# Substitutions in a nanobody against an anti-sigma factor antagonist

Our target was the anti-sigma factor antagonist from Deferribacterales.

Target sequence: MWEYKNEGGITTVITPPKSINYDTLEDFRKLVRELAESGCVKAVINMNRTIYIDSSGLGTLVKAAADLRHSGGDLRLAAVSPGITDILRITSLHKVLKVYKDTESALKSYG

Starting nanobody, numbered sequentially along the chain: DVQLVESGGGLVQPGGSLRLSCAASGRTSNVVMTGWFRQAPGKEREFVVAILLGNRTEDAVSLEGRFTISRDNAKNTVYLQINSLRPEDTAVYYCASGERYTVGRRITPESFDYWGQGTLVTVSS

A model of the two together, with the target as the first chain:
Amino acid sequence: MWEYKNEGGITTVITPPKSINYDTLEDFRKLVRELAESGCVKAVINMNRTIYIDSSGLGTLVKAAADLRHSGGDLRLAAVSPGITDILRITSLHKVLKVYKDTESALKSYG
Amino acid sequence: DVQLVESGGGLVQPGGSLRLSCAASGRTSNVVMTGWFRQAPGKEREFVVAILLGNRTEDAVSLEGRFTISRDNAKNTVYLQINSLRPEDTAVYYCASGERYTVGRRITPESFDYWGQGTLVTVSS
């Protein structure tokens, strides 16, 4: 299940479920729309519990990053597993998505 | 800390309508959810409705859509519109706010960090 909270009143930390796939992505798309509407457009995805992501999940993360960038923010990844890191490199998505060691580092990158 | 103050309670006739207000003050910038609960005499506090970021709402299915939540960000105030009032709606109504939300989990009193004092709604029988 997806969890979120605000940090410092301007940045939202989002925690995905264990698997990011077709069945869980609609909740995430709704959340991104809510963030854009509320003006909380600086997001960190805390991937510390996520062990699986399929191509639909990757595409959705890229689209969300683009949407938030268009609104003056961004979407940045934190605590990505070695397996998912390899997938990002193989697909060249590491060139599009900013990845940080942990949520603290990703939060600092906004400021 | 966040302080919440409810107002607008009172005595109403069955079938009538009432609007409650919840004014928020303090460090409200981290709030992601504001909601309403009610507690009838001798019963536990029960969830009525909540509003999330982006104005998405979650309501208790058993209340048949008679309860509508809205938000005025300029006034830092959340409203509860109660329509088609019934004697069983008689309760103290509480406003609450929380700094975290988990999609798909049931909303309970433990989901909220800050609470108002409550406002009494009495529906005459």

All the structures and binding outcomes here were predicted by computer rather than measured.

## 1. R100S

We began in the nanobody's CDR3, where Arg100 became serine. The starting design had no reliable placement on the target, so we could not say what the arginine touched. Predicted binding was weaker. The variant could not be placed either, leaving no contacts to explain the result.

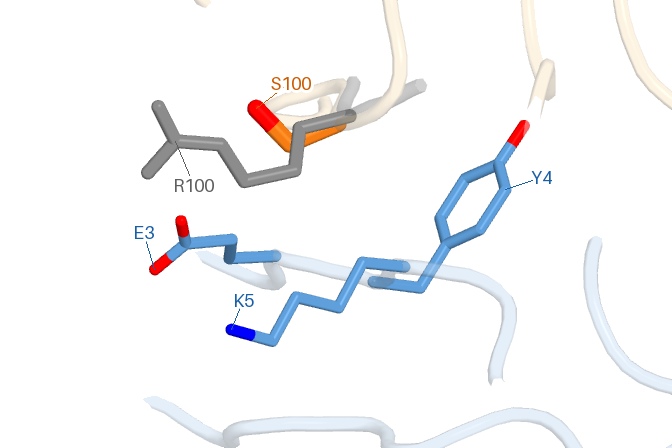
R100S, with the old side chain in gray, the new one in orange, and target residues Glu3, Tyr4 and Lys5 in blue. Each close-up shows one of several predicted models, with close polar atoms joined by dashes; the text follows the consensus of the predictions, so the two can differ.

## 2. V32I

In CDR1, Val32, whose contacts were equally unknown, grew by one carbon to isoleucine. This substitution was expected to hurt. With the binding mode still unresolved, the reason stayed unclear, and the starting design remained the parent, our best design so far.

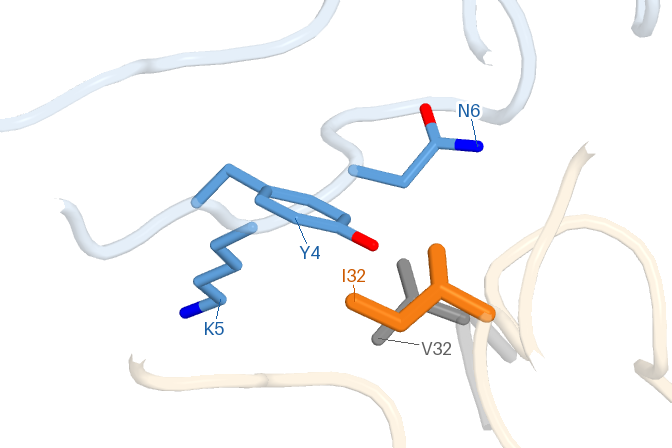
V32I, with target residues Tyr4, Lys5 and Asn6.

## 3. Y101V

Back in CDR3, valine replaced Tyr101, another residue without assignable contacts. The variant was expected to be a stronger binder and became the parent.

Now we had a complex to look at. Val101 lay against the target's Tyr4, and their backbones shared a hydrogen bond. Tyr4 sits in a strand, and compact, beta-branched valine favors strand geometry, so it probably helped CDR3 pair with that strand.

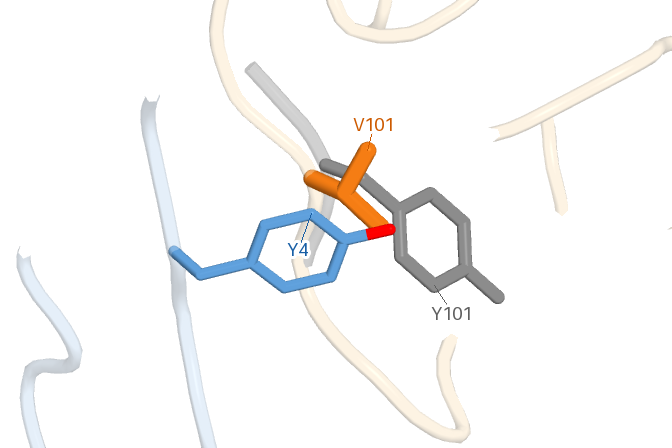
Y101V, with target residue Tyr4.

## 4. V101F

That same Val101, with its packing and backbone bond to the target's Tyr4, was then changed to phenylalanine. Predicted binding was far weaker, and the nanobody no longer had a well-defined position. Like tyrosine before it, the aromatic side chain may have been too bulky to let the backbones meet.

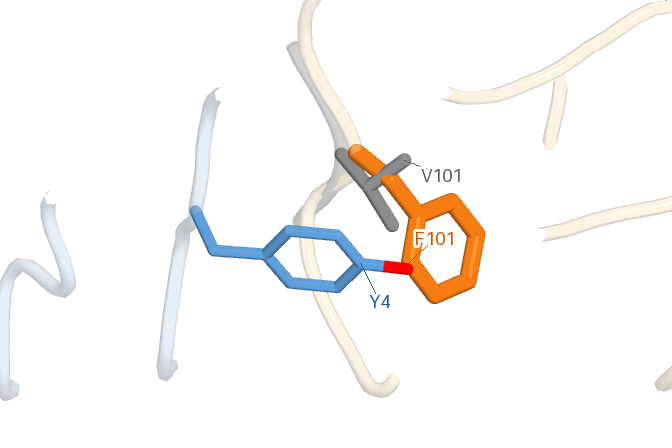
V101F, with target residue Tyr4.

## 5. L53F

Over in CDR2, Leu53 also rested on the target's Tyr4. Replacing it with phenylalanine was expected to reduce affinity. No dependable complex emerged, so we could only suspect that a rigid ring fitted poorly there.

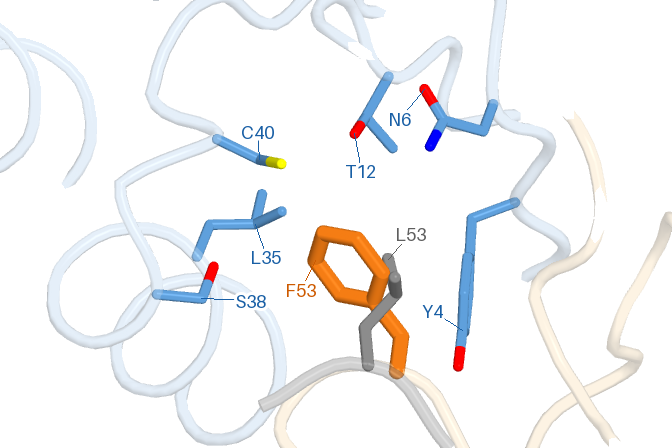
L53F, with target residues Tyr4, Asn6, Thr12, Leu35, Ser38 and Cys40.

## 6. V101M

Methionine took its turn in place of the nanobody's Val101, the backbone partner of target Tyr4. This variant was expected to be a weaker binder, and its placement was uncertain. Methionine is hydrophobic but long and unbranched, which suggested that valine's shape mattered beyond its greasiness. Val101 stayed.

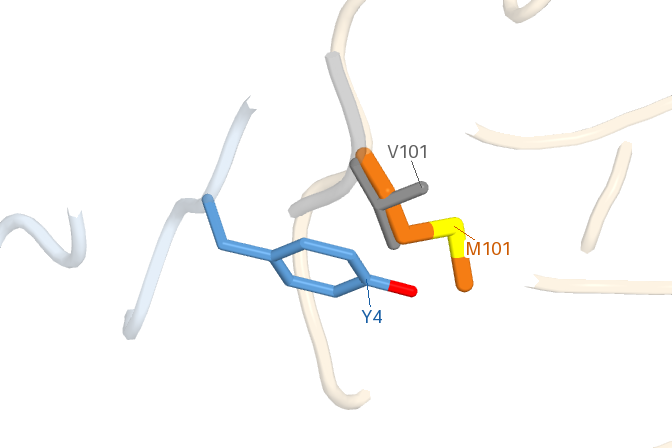
V101M, with target residue Tyr4.

## 7. L52F

Leu52 in CDR2, which only grazed the target's Tyr4, became phenylalanine. The substitution was expected to enhance affinity and was carried forward. Phe52 brushed both Tyr4 and Glu34 of the target. Its broader ring may have filled space between the target's strand and helix, although such light contacts offered only a partial explanation.

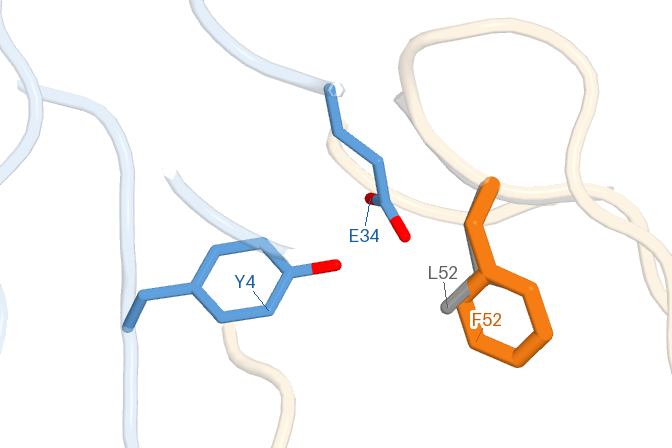
L52F, with target residues Tyr4 and Glu34.

## 8. R56H

Further along CDR2, Arg56 lay against the target's Glu34 and formed a salt bridge with it. With histidine there, predicted binding was weaker. His56 kept the packing but lost the bridge. Histidine is shorter and mostly uncharged at neutral pH, so the charge pairing was probably what made arginine valuable.

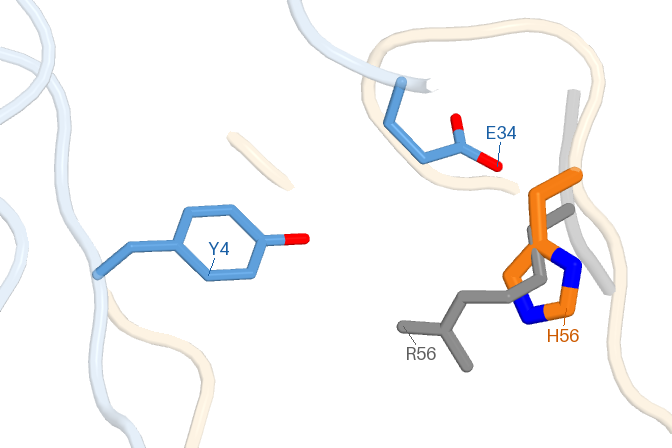
R56H, with target residues Tyr4 and Glu34.

## 9. V32Y

Val32 in CDR1 sat against Tyr4, Lys5 and Asn6 of the target's strand. Changing it to tyrosine was expected to hurt badly, and the variant had no settled place on the target. Since even isoleucine had been unfavorable in the starting design, we inferred that there was little room beyond a valine.

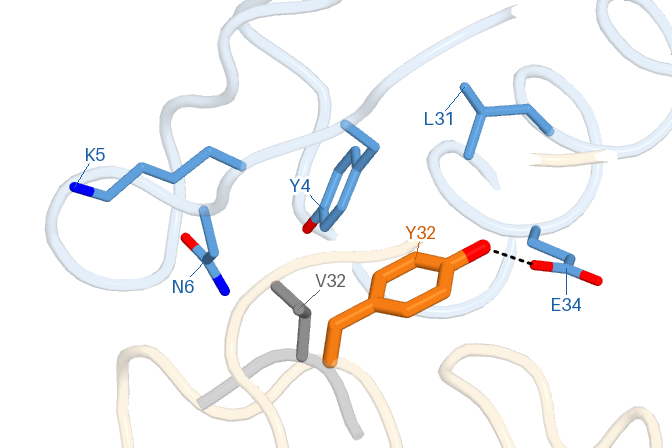
V32Y, with target residues Tyr4, Lys5, Asn6, Leu31 and Glu34.

## 10. L53R

We returned to CDR2, where arginine replaced Leu53, still resting on the target's Tyr4. Predicted binding was stronger, and this variant became the parent.

Arg53 lay against the target's Ser38 and Cys40, at the end of the helix and in the following loop. Elsewhere, the nanobody's Val103 gained packing on target Leu31, while its Arg56 lost packing on target Glu34. A flexible chain with a polar tip may have reached a surface that suited neither leucine nor phenylalanine.

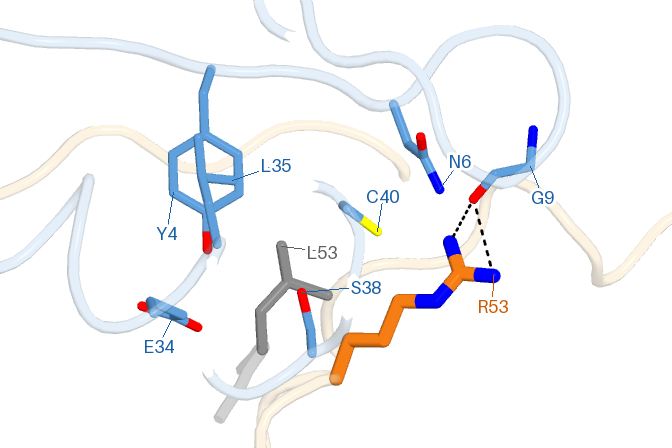
L53R, with target residues Tyr4, Asn6, Gly9, Glu34, Leu35, Ser38 and Cys40.

## 11. G104N

Gly104 in CDR3, in faint contact with the target's Met1 and Asp27, became asparagine. This was expected to reduce affinity. Asn104 did form a hydrogen bond to Asp27, but the nanobody's Arg53 and Val103 lost their packing on target Ser38 and Leu31, respectively. The new bond apparently did not repay those losses.

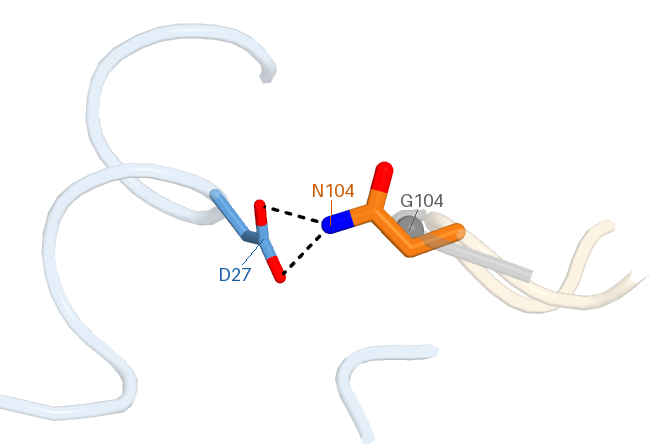
G104N, with target residue Asp27.

## 12. G104S

What about serine in place of that same glycine, which skimmed the target's Met1 and Asp27? The variant was expected to be a weaker binder. Ser104 also hydrogen-bonded to Asp27, with no losses elsewhere, so the contacts did not explain the outcome. Perhaps the bond was offset by giving up glycine's backbone freedom.

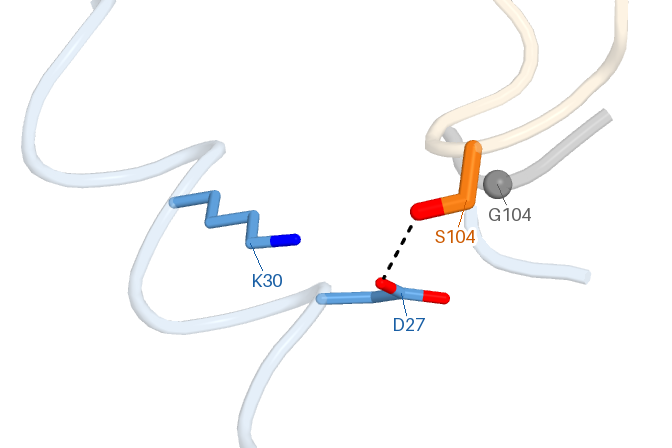
G104S, with target residues Asp27 and Lys30.

## 13. N30D

In CDR1, Asn30 hydrogen-bonded to the backbone of the target's Gly8 and Gly9. Substituting aspartate was expected to hurt. Asp30 kept those bonds and added packing on target Asn6, while the nanobody's Arg53 lost its packing on target Ser38. That loss may have contributed, as may the cost of drawing a charged group out of water.

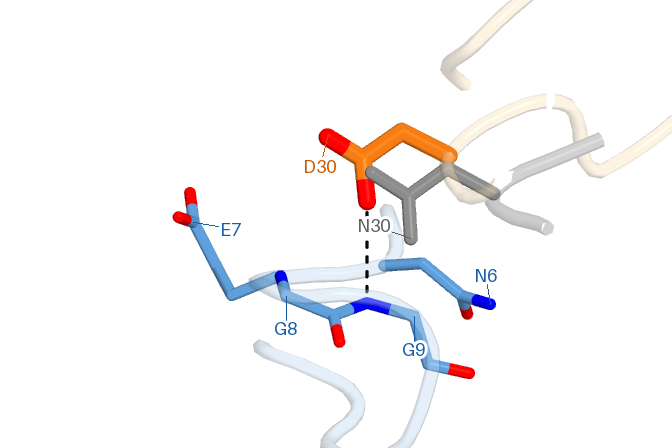
N30D, with target residues Asn6, Glu7, Gly8 and Gly9.

## 14. G54K

Gly54 in CDR2, lightly touching Glu37 and Ser38 on the target's helix, became lysine. Predicted binding was much weaker, and no clear binding mode remained. A positive charge near a glutamate might have looked attractive, but the long side chain probably could not fit so close to the helix.

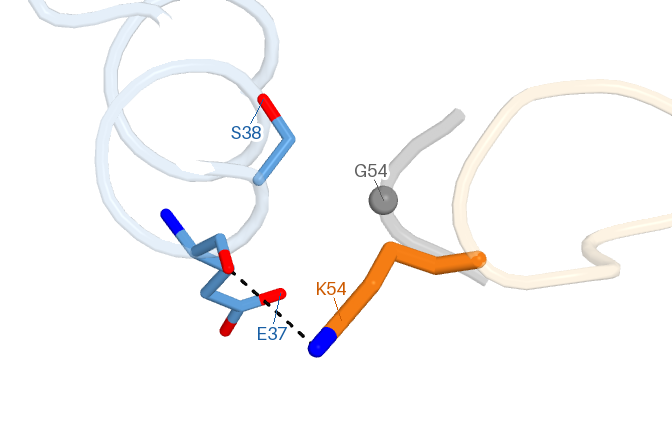
G54K, with target residues Glu37 and Ser38.

## 15. S29V

Ser29 in CDR1 used its backbone to hydrogen-bond with the target's Asn6. Valine in its place was expected to reduce affinity sharply.

Val29 lacked that bond and merely grazed target Gly9. The nanobody's Arg53 gained a hydrogen bond to target Thr12 and its Arg56 regained packing on target Glu34, but its Val103 lost packing on target Leu31. The branched, nonpolar side chain may have reshaped CDR1 and shifted the wider interface.

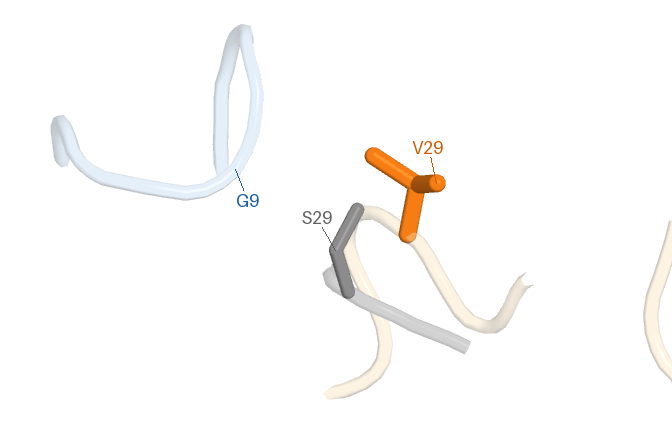
S29V, with target residue Gly9.

## 16. G54S

Serine then replaced the nanobody's Gly54, which brushed the target's Glu37 and Ser38. The substitution was expected to help, and it joined the parent.

Ser54 settled against both residues and hydrogen-bonded to target Glu34. The nanobody's Glu99 also gained a backbone-to-backbone bond with target Asn6, although its Asn30 lost the bond to target Gly9. Unlike lysine, serine was probably small enough to fit while offering the helix a hydroxyl.

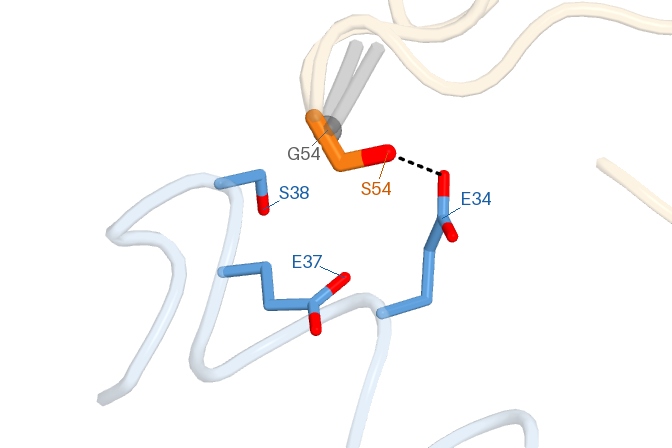
G54S, with target residues Glu34, Glu37 and Ser38.

## 17. R100P

Arg100 in CDR3, which lay against the target's Lys5, became proline. This variant was expected to be a far weaker binder and could not be reliably placed. In the parent, both neighbors, Glu99 and Val101, bonded to the target's backbone. Proline restricts the backbone and lacks an amide hydrogen, so it plausibly disrupted that paired stretch.

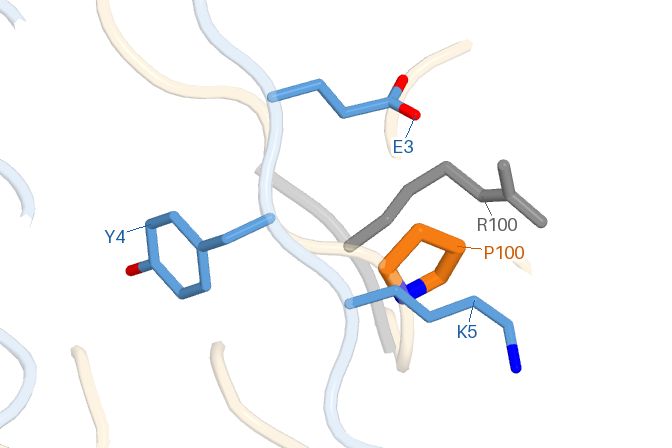
R100P, laid onto the parent's pose, with target residues Glu3, Tyr4 and Lys5.

## 18. G104N

Asparagine again replaced Gly104, now in a parent carrying Ser54. The glycine still made only glancing contact with the target's Met1 and Asp27. Predicted binding was essentially unchanged, and the parent was kept.

Asn104 hydrogen-bonded to target Asp27, while the nanobody's Val103 lost packing on target Tyr4, perhaps an even trade. The earlier penalty thus seemed to depend on the parent, but in neither setting did the bond bring a net gain.

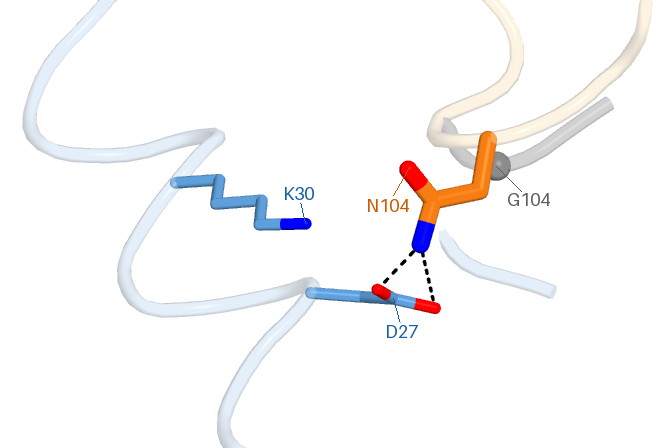
G104N, with target residues Asp27 and Lys30.

## The final design and what the target wanted

The best design was variant 16, which carried Y101V, L52F, L53R and G54S. It was expected to be a far stronger binder than the starting nanobody, and its interface was predicted with confidence.

Final sequence: DVQLVESGGGLVQPGGSLRLSCAASGRTSNVVMTGWFRQAPGKEREFVVAIFRSNRTEDAVSLEGRFTISRDNAKNTVYLQINSLRPEDTAVYYCASGERVTVGRRITPESFDYWGQGTLVTVSS

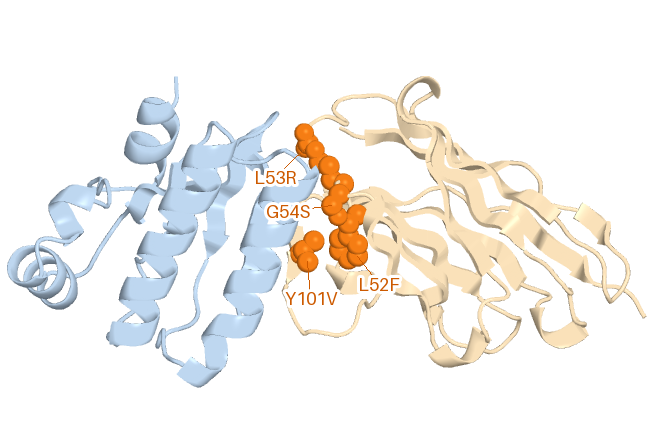
The whole final complex, with the target in pale blue, the nanobody in pale orange, and side chains that differ from the start as orange spheres.

So what did the predictions favor? First, they favored a CDR3 paired with the target's strand, with the backbones of nanobody Glu99, Val101 and Val103 bonded to those of target Asn6, Tyr4 and Trp2. Position 101 did best with compact, beta-branched valine. Val103 added packing on the target's Trp2, Tyr4, Asp27 and Leu31, while the nanobody's Arg100 covered target Lys5, and its Thr102 and Arg105 met target Met1.

Second, they favored a CDR2 matched to the target's helix. That meant an aromatic ring at 52, which ended up packed against target Glu34, and a long, flexible arginine at 53, reaching target Ser38, Cys40 and the backbone of Gly9. A small hydroxyl side chain at 54 and a positive charge at 56 both engaged that same Glu34.

Third, they favored CDR1 as it began, with small, polar Ser29, neutral Asn30 bonded to target Gly8, and compact Val32 against the strand.

The predictions argued against larger side chains at nanobody positions 32 and 101, phenylalanine at 53, lysine at 54, histidine at 56, valine at 29, aspartate at 30, and serine or proline at 100. They also gave no reason to trade the nanobody's Gly104 for an extra hydrogen bond.